Client: Which surface of the target, Protein CbrA, does this minibinder cover?

Consultant: Its four strands lie across a helix and neighbouring loops, where hydrophobic side chains mix with glutamines and arginines. Everything said here about structures and binding is computed rather than measured.

Client: Here is the target: MQVIALDKKHQHGTEGFSKPCGGLLAPDAQRSFIRDGLTLPVDVIANPQIFSVKTVDVAASLTRNYQRSYININRHAFDLWMKSLIPASVEVYHDSLCRKIWREDDKWHVIFRADGWEQHITARYLVGADGANSMVRRHLYPDHQIRKYVAIQQWFAEKHPVPFYSCIFDNAITDCYSWSISKDGYFIFGGAYPMKDGQTRFTTLKEKMSAFQFQFGKAVKSEKCTVLFPSRWQDFVCGKTTPF

And the 93-residue starting binder: GRFDATERRLERAMREDGLSEDEIRRALDAFREFERQAARSSSNEFYFSFQSGDFQMYASVDVDDRGLAYFTIYLKFGSRHFFYMEFQDLRND

Modelled complex:
């Protein structure tokens, strides 16, 4: 079977932004790799690895450490590694934007833009792996409503004497959750918020976290993207609602 | 022990990756302690951490209702890292 893949991201750049997800690989995602006989290359593994998550309930002023084997990864390196598993027989178009899809004569037709040119291809099967704003999903299921959130994440220089990962709940701010991850000398703080007032909600939570000894400084990087509502905490953290 | 198949495959993977005999010995000693502690646990999931000098081990095992044990093992020797994932069918091993 001949396969053609379209990838919006640059093949070699560090700038094709990973989504603002924390970059912790949850146990369920780990099991999928294990069953396929795969292990993660050490180049994908970030520091530190901590088999515990600090759970913070802001309203109750409670903190509990929960043992869990989340794997701290460099998300960009992970994405590149996943692409390297694609067989050489698969044609991959990098920096490609899918413009239009339709079905005609038992074939899918796809128009995409690559390197300034529109191209038209046909295929017997079409697989949608294009994220929260999926053109494929919207085409196939135009009336299907999935709740959307804005994920906002900032990177700070790590200042905490003991690195940690956290999962943070504050129903006054969001009915989803927020997170922090110590990673390779950085402290990442983020969360998923309703689309309305997402930035204000993020800033408010950041201010509240001082009461839990969270230390921030000047943000060295800020990230934002639309995400689908995860049904469970691990679904959002592991990225298992997105095909990759 | 219960995890002997995993121990043997872990040892082989460490040798193939070029870890020293001392590194391998320290890792296997820690793995056997992990196995001993997991045997005392009533949970299907068990998490282990160990630190001695420049050596650290994090290990987890999760046993599903079919008897398949899923392992994640992370080793650090100063600046050197080793990562390993696999499963073992406890019914056959």
């Amino acid at each position: 079977m001949q396969v053609i893949a379209l990838d919006k991201k640059h093949q070699h750049g560090t700038e094709g932004f990973s989504k603002p997800c924390g970059g912790l690989l949850a146990p369920d995602a780990q099991r999928s790799f294990i069953r396929d006989g795969l292990t993660l290359p050490v180049d994908v593994i970030a520091n530190p690895q901590i088999f515990s998550v600090k759970t913070v309930d802001v309203a109750a002023s409670l903190t509990r450490n929960y043992q869990r084997s989340y794997i701290n990864i460099n998300r960009h390196a992970f994405d590149l590694w996943m692409k390297s598993l694609i067989p050489a027989s698969v044609e991959v178009y990098h920096d490609s934007l899918c413009r239009k899809i339709w079905r005609e004569d038992d074939k899918w037709h796809v128009i995409f833009r690559a390197d300034g040119w529109e191209q038209h291809i046909t295929a017997r099967y079409l697989v949608g792996a294009d994220g929260a704003n999926s053109m494929v999903r919207r085409h196939l299921y135009p009336d299907h409503q999935i709740r959307k959130y804005v994920a906002i994440q900032q990177w700070f220089a790590e200042k905490h004497p003991v690195p940690f990962y956290s999962c943070i709940f504050d129903n006054a701010i969001t009915d989803c959750y927020s997170w922090s991850i110590s990673k390779d000398g950085y402290f990442i703080f983020g969360g998923a918020y309703p689309m309305k007032d997402g930035q204000t909600r993020f800033t408010t939570l950041k201010e509240k976290m001082s009461a839990f000894q969270f230390q921030f400084g000047k943000a060295v990087k800020s990230e934002k993207c639309t995400v689908l509502f995860p049904s469970r905490w691990q679904d959002f953290v592991c990225g298992k609602t997105t095909p990759f | 022990g219960r995890f002997d198949a995993t121990e043997r495959r872990l040892e082989r993977a460490m040798r193939e990756d070029g870890l020293s005999e001392d590194e391998i010995r320290r890792a296997l000693d820690a793995f056997r302690e992990f196995e001993r502690q997991a045997a005392r646990s009533s949970s299907n999931e068990f998490y282990f951490s160990f630190q001695s000098g420049d050596f650290q081990m994090y290990a987890s095992v999760d046993v599903d209702d079919r008897g398949l044990a899923y392992f994640t093992i992370y080793l650090k020797f100063g600046s050197r890292h080793f990562f390993y994932m696999e499963f073992q069918d406890l019914r056959n091993d």

What does Y74F do on the binder's third strand?

Consultant: It is expected to reduce affinity, so the starting design stays. Binder Tyr74 rests against target Ile45 and Gln49. Phenylalanine lacks only the hydroxyl, but this variant cannot be placed reliably, leaving the cause uncertain.

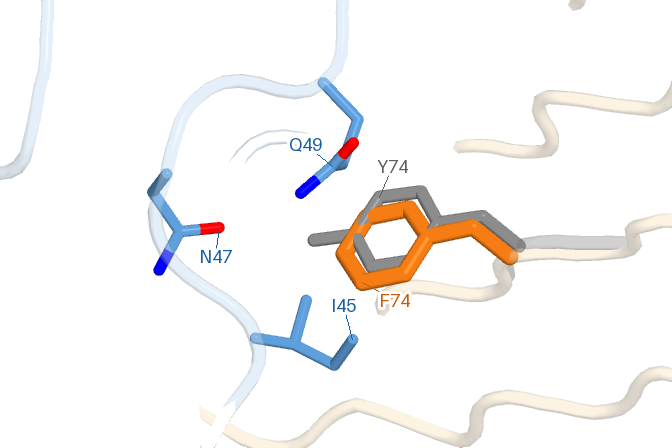
Y74F near target Ile45, Asn47 and Gln49, with the old side chain gray, the new one orange and target residues blue. Only one of the repeated predictions is pictured each time, with dashes for its possible hydrogen bonds; the text goes by what most predictions agree on, which may be fewer bonds.

Client: And Y47I, on the first strand?

Consultant: This is expected to enhance affinity greatly and becomes the current lead. Isoleucine keeps tyrosine's contacts with target Gln67, Arg68 and Ser69, adding Phe51 and a backbone hydrogen bond to Gln67. Its branched, strand-favoring shape may help the backbones align.

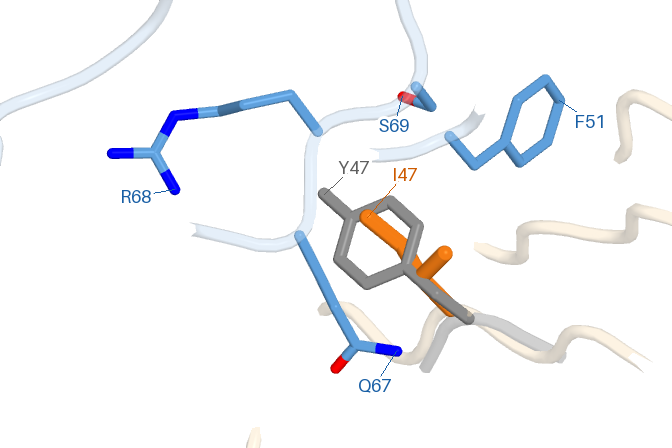
Y47I with target Phe51, Gln67, Arg68 and Ser69.

Client: What about R66D/E86F?

Consultant: The pair is predicted to be neutral and is not kept. Binder position 66, in a loop, finds no lasting partner with either charge, while 86, on the fourth strand, only grazes target Ile34 either way. Binder His81 gains target Ile45 as binder Phe87 loses Ile34.

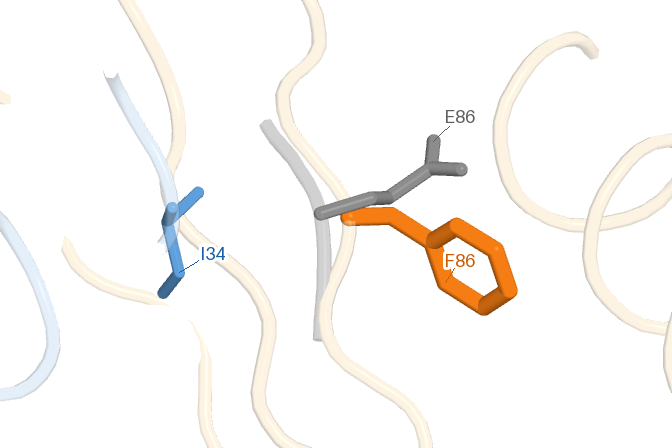
E86F beside target Ile34.

Client: How does D62Y/R66D fare?

Consultant: It is predicted to be advantageous, and both mutations carry forward. On the second strand, binder Asp62's salt bridge to target Arg31 gives way to tyrosine packing, while position 66 stays unengaged. An aromatic ring lying along arginine plausibly explains the gain, though D62Y is not tested alone.

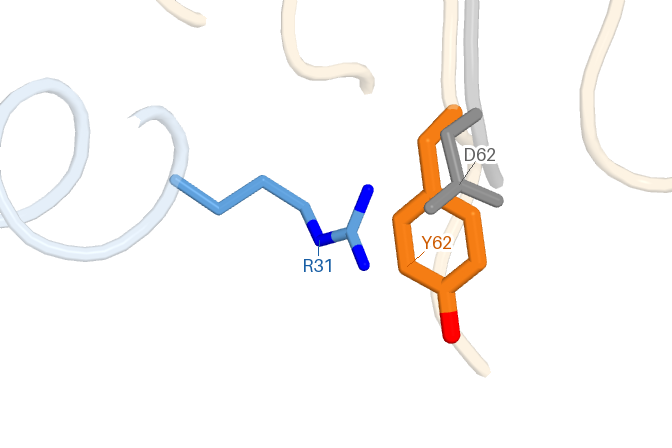
D62Y beside target Arg31.

Client: And E86D?

Consultant: Expected affinity hardly moves, so the current lead stands. The shorter acid, like glutamate, merely brushes target Ile34.

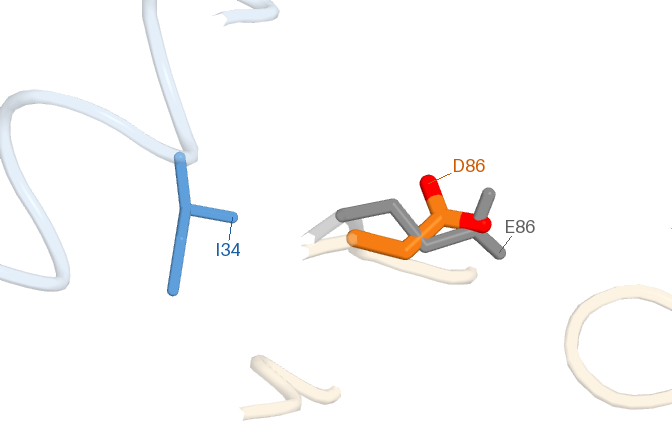
E86D near target Ile34.

Client: What happens with F83T, on the fourth strand?

Consultant: It is predicted to be severely damaging and is dropped. Binder Phe83 nestles against target Leu40, Ile45 and Ile71, whereas threonine only skims Thr39, Leu40 and Ile45. It is probably too small and polar for this hydrophobic patch.

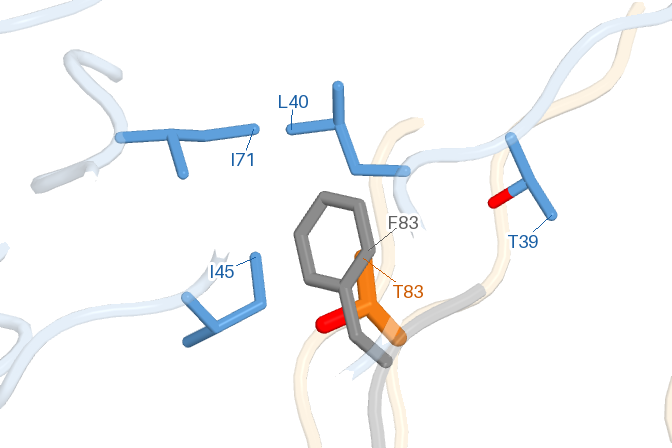
F83T with target Thr39, Leu40, Ile45 and Ile71.

Client: And F83L/E86L?

Consultant: This trial is expected to enhance affinity and becomes the current lead. Binder Leu83 retains target Leu40, Ile45 and Ile71, binder Leu86 still scarcely reaches target Ile34, and binder His81 picks up Ile45. Leucine may fit the patch more comfortably than a rigid ring, but neither mutation is isolated.

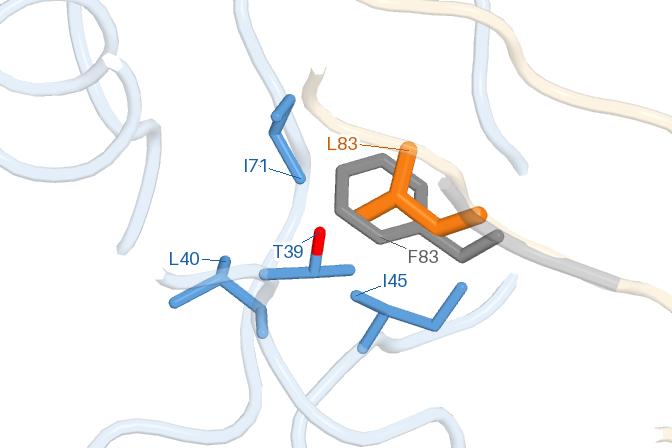
F83L with target Thr39, Leu40, Ile45 and Ile71.

Client: What does Y58E/Y74A do?

Consultant: It is expected to reduce affinity and is set aside. On the binder's second strand, Glu58 keeps target Phe51 but loses Gln49 and Ile50; binder Ala74 keeps target Gln49 but loses Ile45. Some contacts form elsewhere, yet binder Met85 loses its backbone hydrogen bond to target Thr39. Reduced hydrophobic coverage at either site could be responsible.

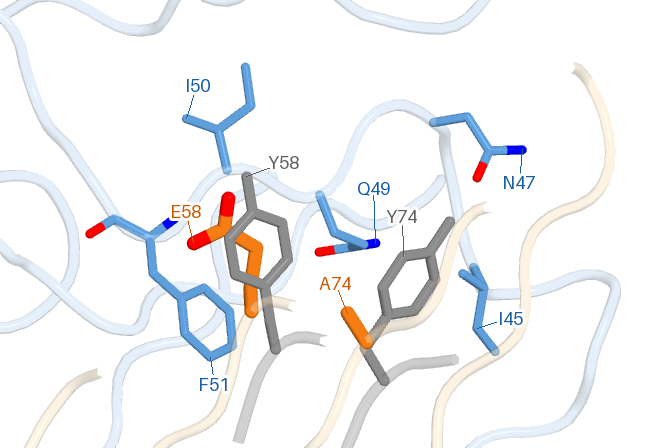
Y58E/Y74A with target Ile45, Asn47, Gln49, Ile50 and Phe51.

Client: How about M85A, on the fourth strand?

Consultant: A large loss of affinity is predicted, so methionine stays. Binder Met85 spans target Gln30, Ile34, Thr39 and Leu40, with that backbone bond to Thr39. Alanine retains only Ile34, and binder Phe87 loses target Arg35. The long, flexible side chain seems to fill the space between helix and loop.

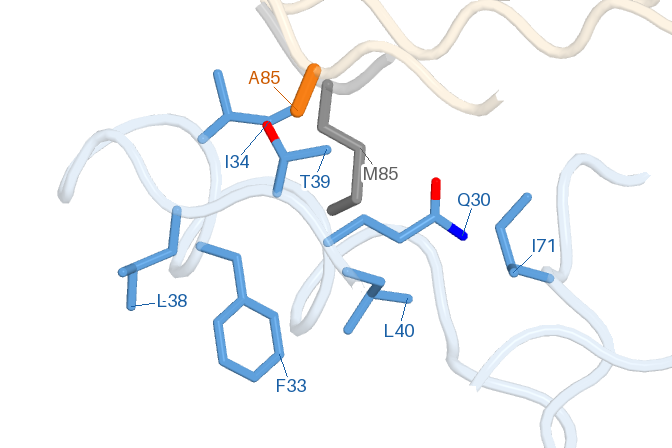
M85A with target Gln30, Ile34, Thr39, Leu40 and their neighbours.

Client: And H81P, on the same strand?

Consultant: It is predicted to be tolerated, without displacing the current lead. Binder His81 touches target Ile45 and hydrogen-bonds to Asn47; proline meets target Val42 instead. The new contact may offset those lost.

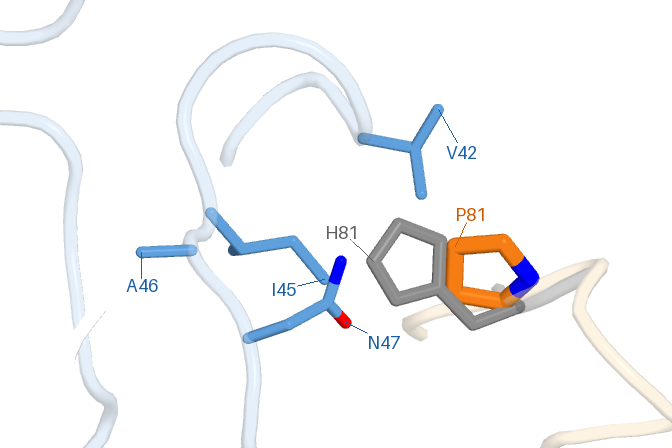
H81P with target Val42, Ile45, Ala46 and Asn47.

Client: What about Y58L?

Consultant: The mutation is predicted to be advantageous and joins the current lead. Leucine touches target Gln49, Ile50 and Phe51 just as tyrosine does, so the contacts do not explain the gain. A compact hydrophobic side chain may simply sit better.

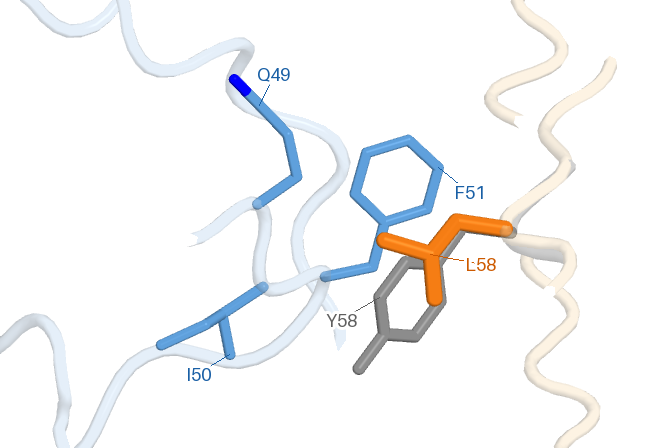
Y58L with target Gln49, Ile50 and Phe51.

Client: How does S49H/F87L compare?

Consultant: Predicted affinity is essentially unchanged, and neither is kept. On the first strand, binder Ser49 grazes target Phe51, whereas histidine presses against it and hydrogen-bonds to its backbone. Binder position 87 keeps target Ile34. Binder Ser60 gains a hydrogen bond to target Ser69, but binder Ile47 loses its bond to target Gln67, perhaps cancelling the gains.

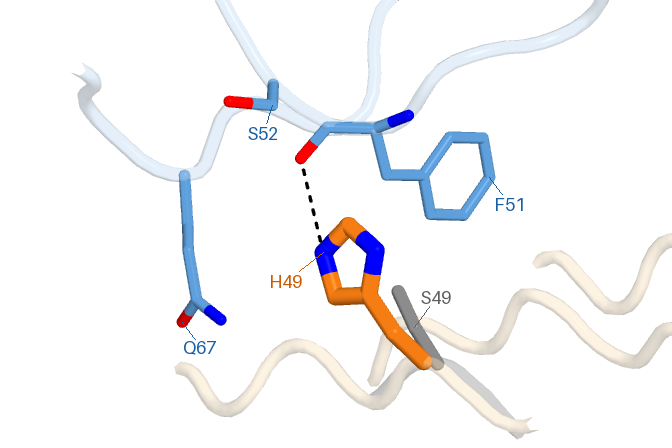
S49H with target Phe51, Ser52 and Gln67.

Client: And Y74N/H81L?

Consultant: Together they are expected to reduce affinity sharply and are discarded. Binder Asn74 keeps only target Gln49, while binder Leu81 trades target Val42 and Ile45 for Asn47. Binder Met85 gains target Ile71, but the backbone bond to target Gln67 disappears. Both mutated positions let go of Ile45, a plausible cause that cannot be assigned to either alone.

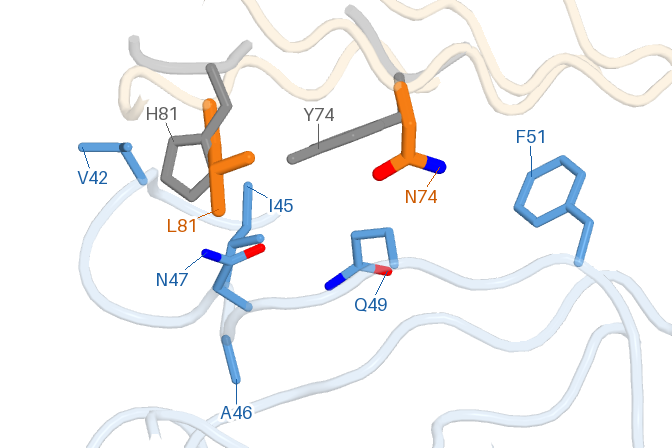
Y74N/H81L with target Val42, Ile45, Asn47, Gln49 and their neighbours.

Client: What does I47V do?

Consultant: Valine is predicted to be tolerated, though isoleucine stays. It gives up target Arg68 and Ser69 but preserves Phe51, Gln67 and the backbone bond, suggesting these matter more.

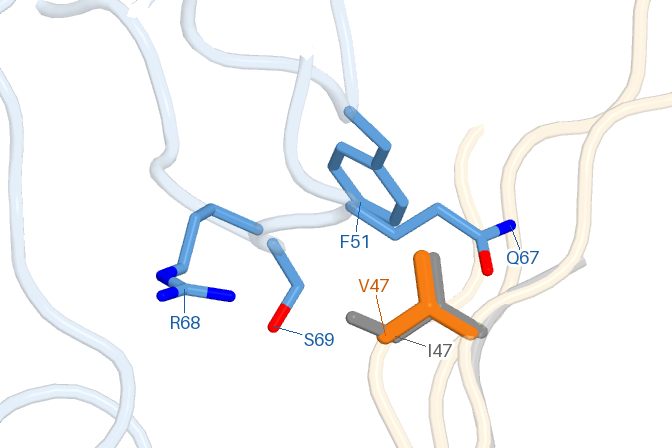
I47V with target Phe51, Gln67, Arg68 and Ser69.

Client: And I47V/M85H?

Consultant: That pair is predicted to be damaging and is not kept. Valine behaves as it does alone, which points to M85H. Histidine keeps target Gln30, Ile34 and Thr39 but loses Leu40 and the backbone bond to Thr39, while binder Leu83 loses target Ile71. A stiff, polar ring probably cannot follow methionine's path.

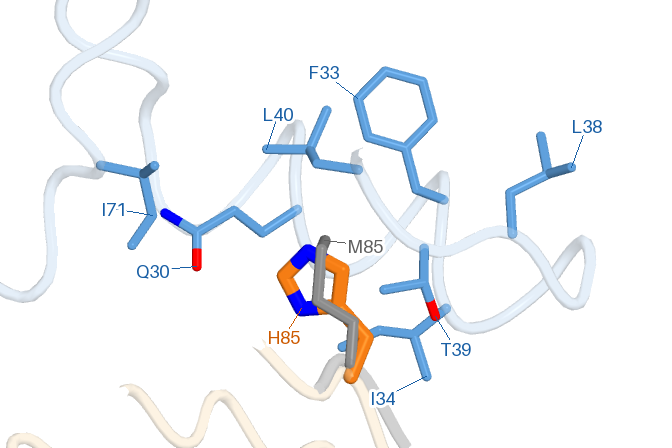
M85H with target Gln30, Ile34, Thr39, Leu40 and their neighbours.

Client: What about R2A/Y84F?

Consultant: No appreciable change in affinity is expected, so the current lead remains. Binder position 2, in a loop, has no consistent target contact before or after, and either ring at 84, on the fourth strand, only brushes target Thr39.

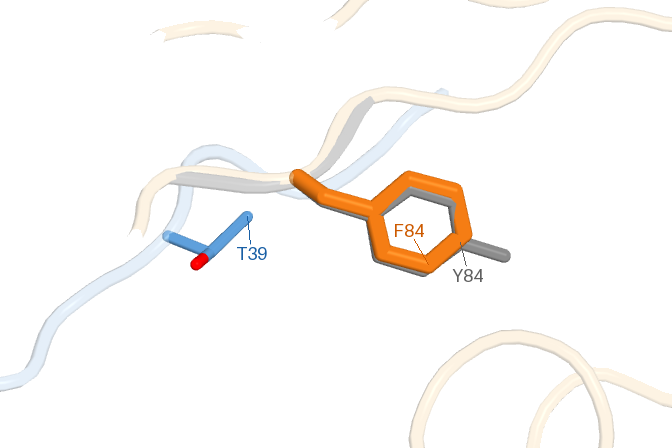
Y84F beside target Thr39.

Client: Which design comes out best overall?

Consultant: The one carrying Y47I/Y58L/D62Y/R66D/F83L/E86L, with a confidently modelled interface and much higher predicted affinity than the start. Its sequence is: GRFDATERRLERAMREDGLSEDEIRRALDAFREFERQAARSSSNEFIFSFQSGDFQMLASVYVDDDGLAYFTIYLKFGSRHFLYMLFQDLRND

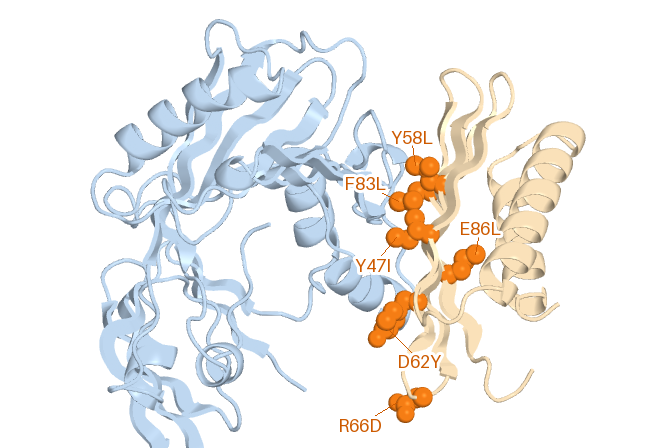
The whole final complex, with the target pale blue, the binder pale orange and side chains that differ from the start as orange spheres.

Client: So what does this target want from a binder?

Consultant: The predictions favor a largely hydrophobic strand face. On the binder, that means isoleucine or valine at 47, against target Phe51 and backbone-bonded to Gln67; leucine at 58, also on Phe51; leucine at 83, over target Leu40, Ile45 and Ile71; and methionine at 85, reaching from helix to loop. They also favor tyrosine at 74, over target Ile45, and at 62, against target Arg31, although the gains at 62 and 83 come from paired mutations.

Binder Tyr70 lies on the target helix and binder Thr72 hydrogen-bonds to target Gln30, but neither is varied. Binder positions 2, 66, 84 and 86 appear permissive. The predictions argue against small or polar replacements at 83 and 85, giving up Tyr74, and changes that leave target Ile45 uncovered.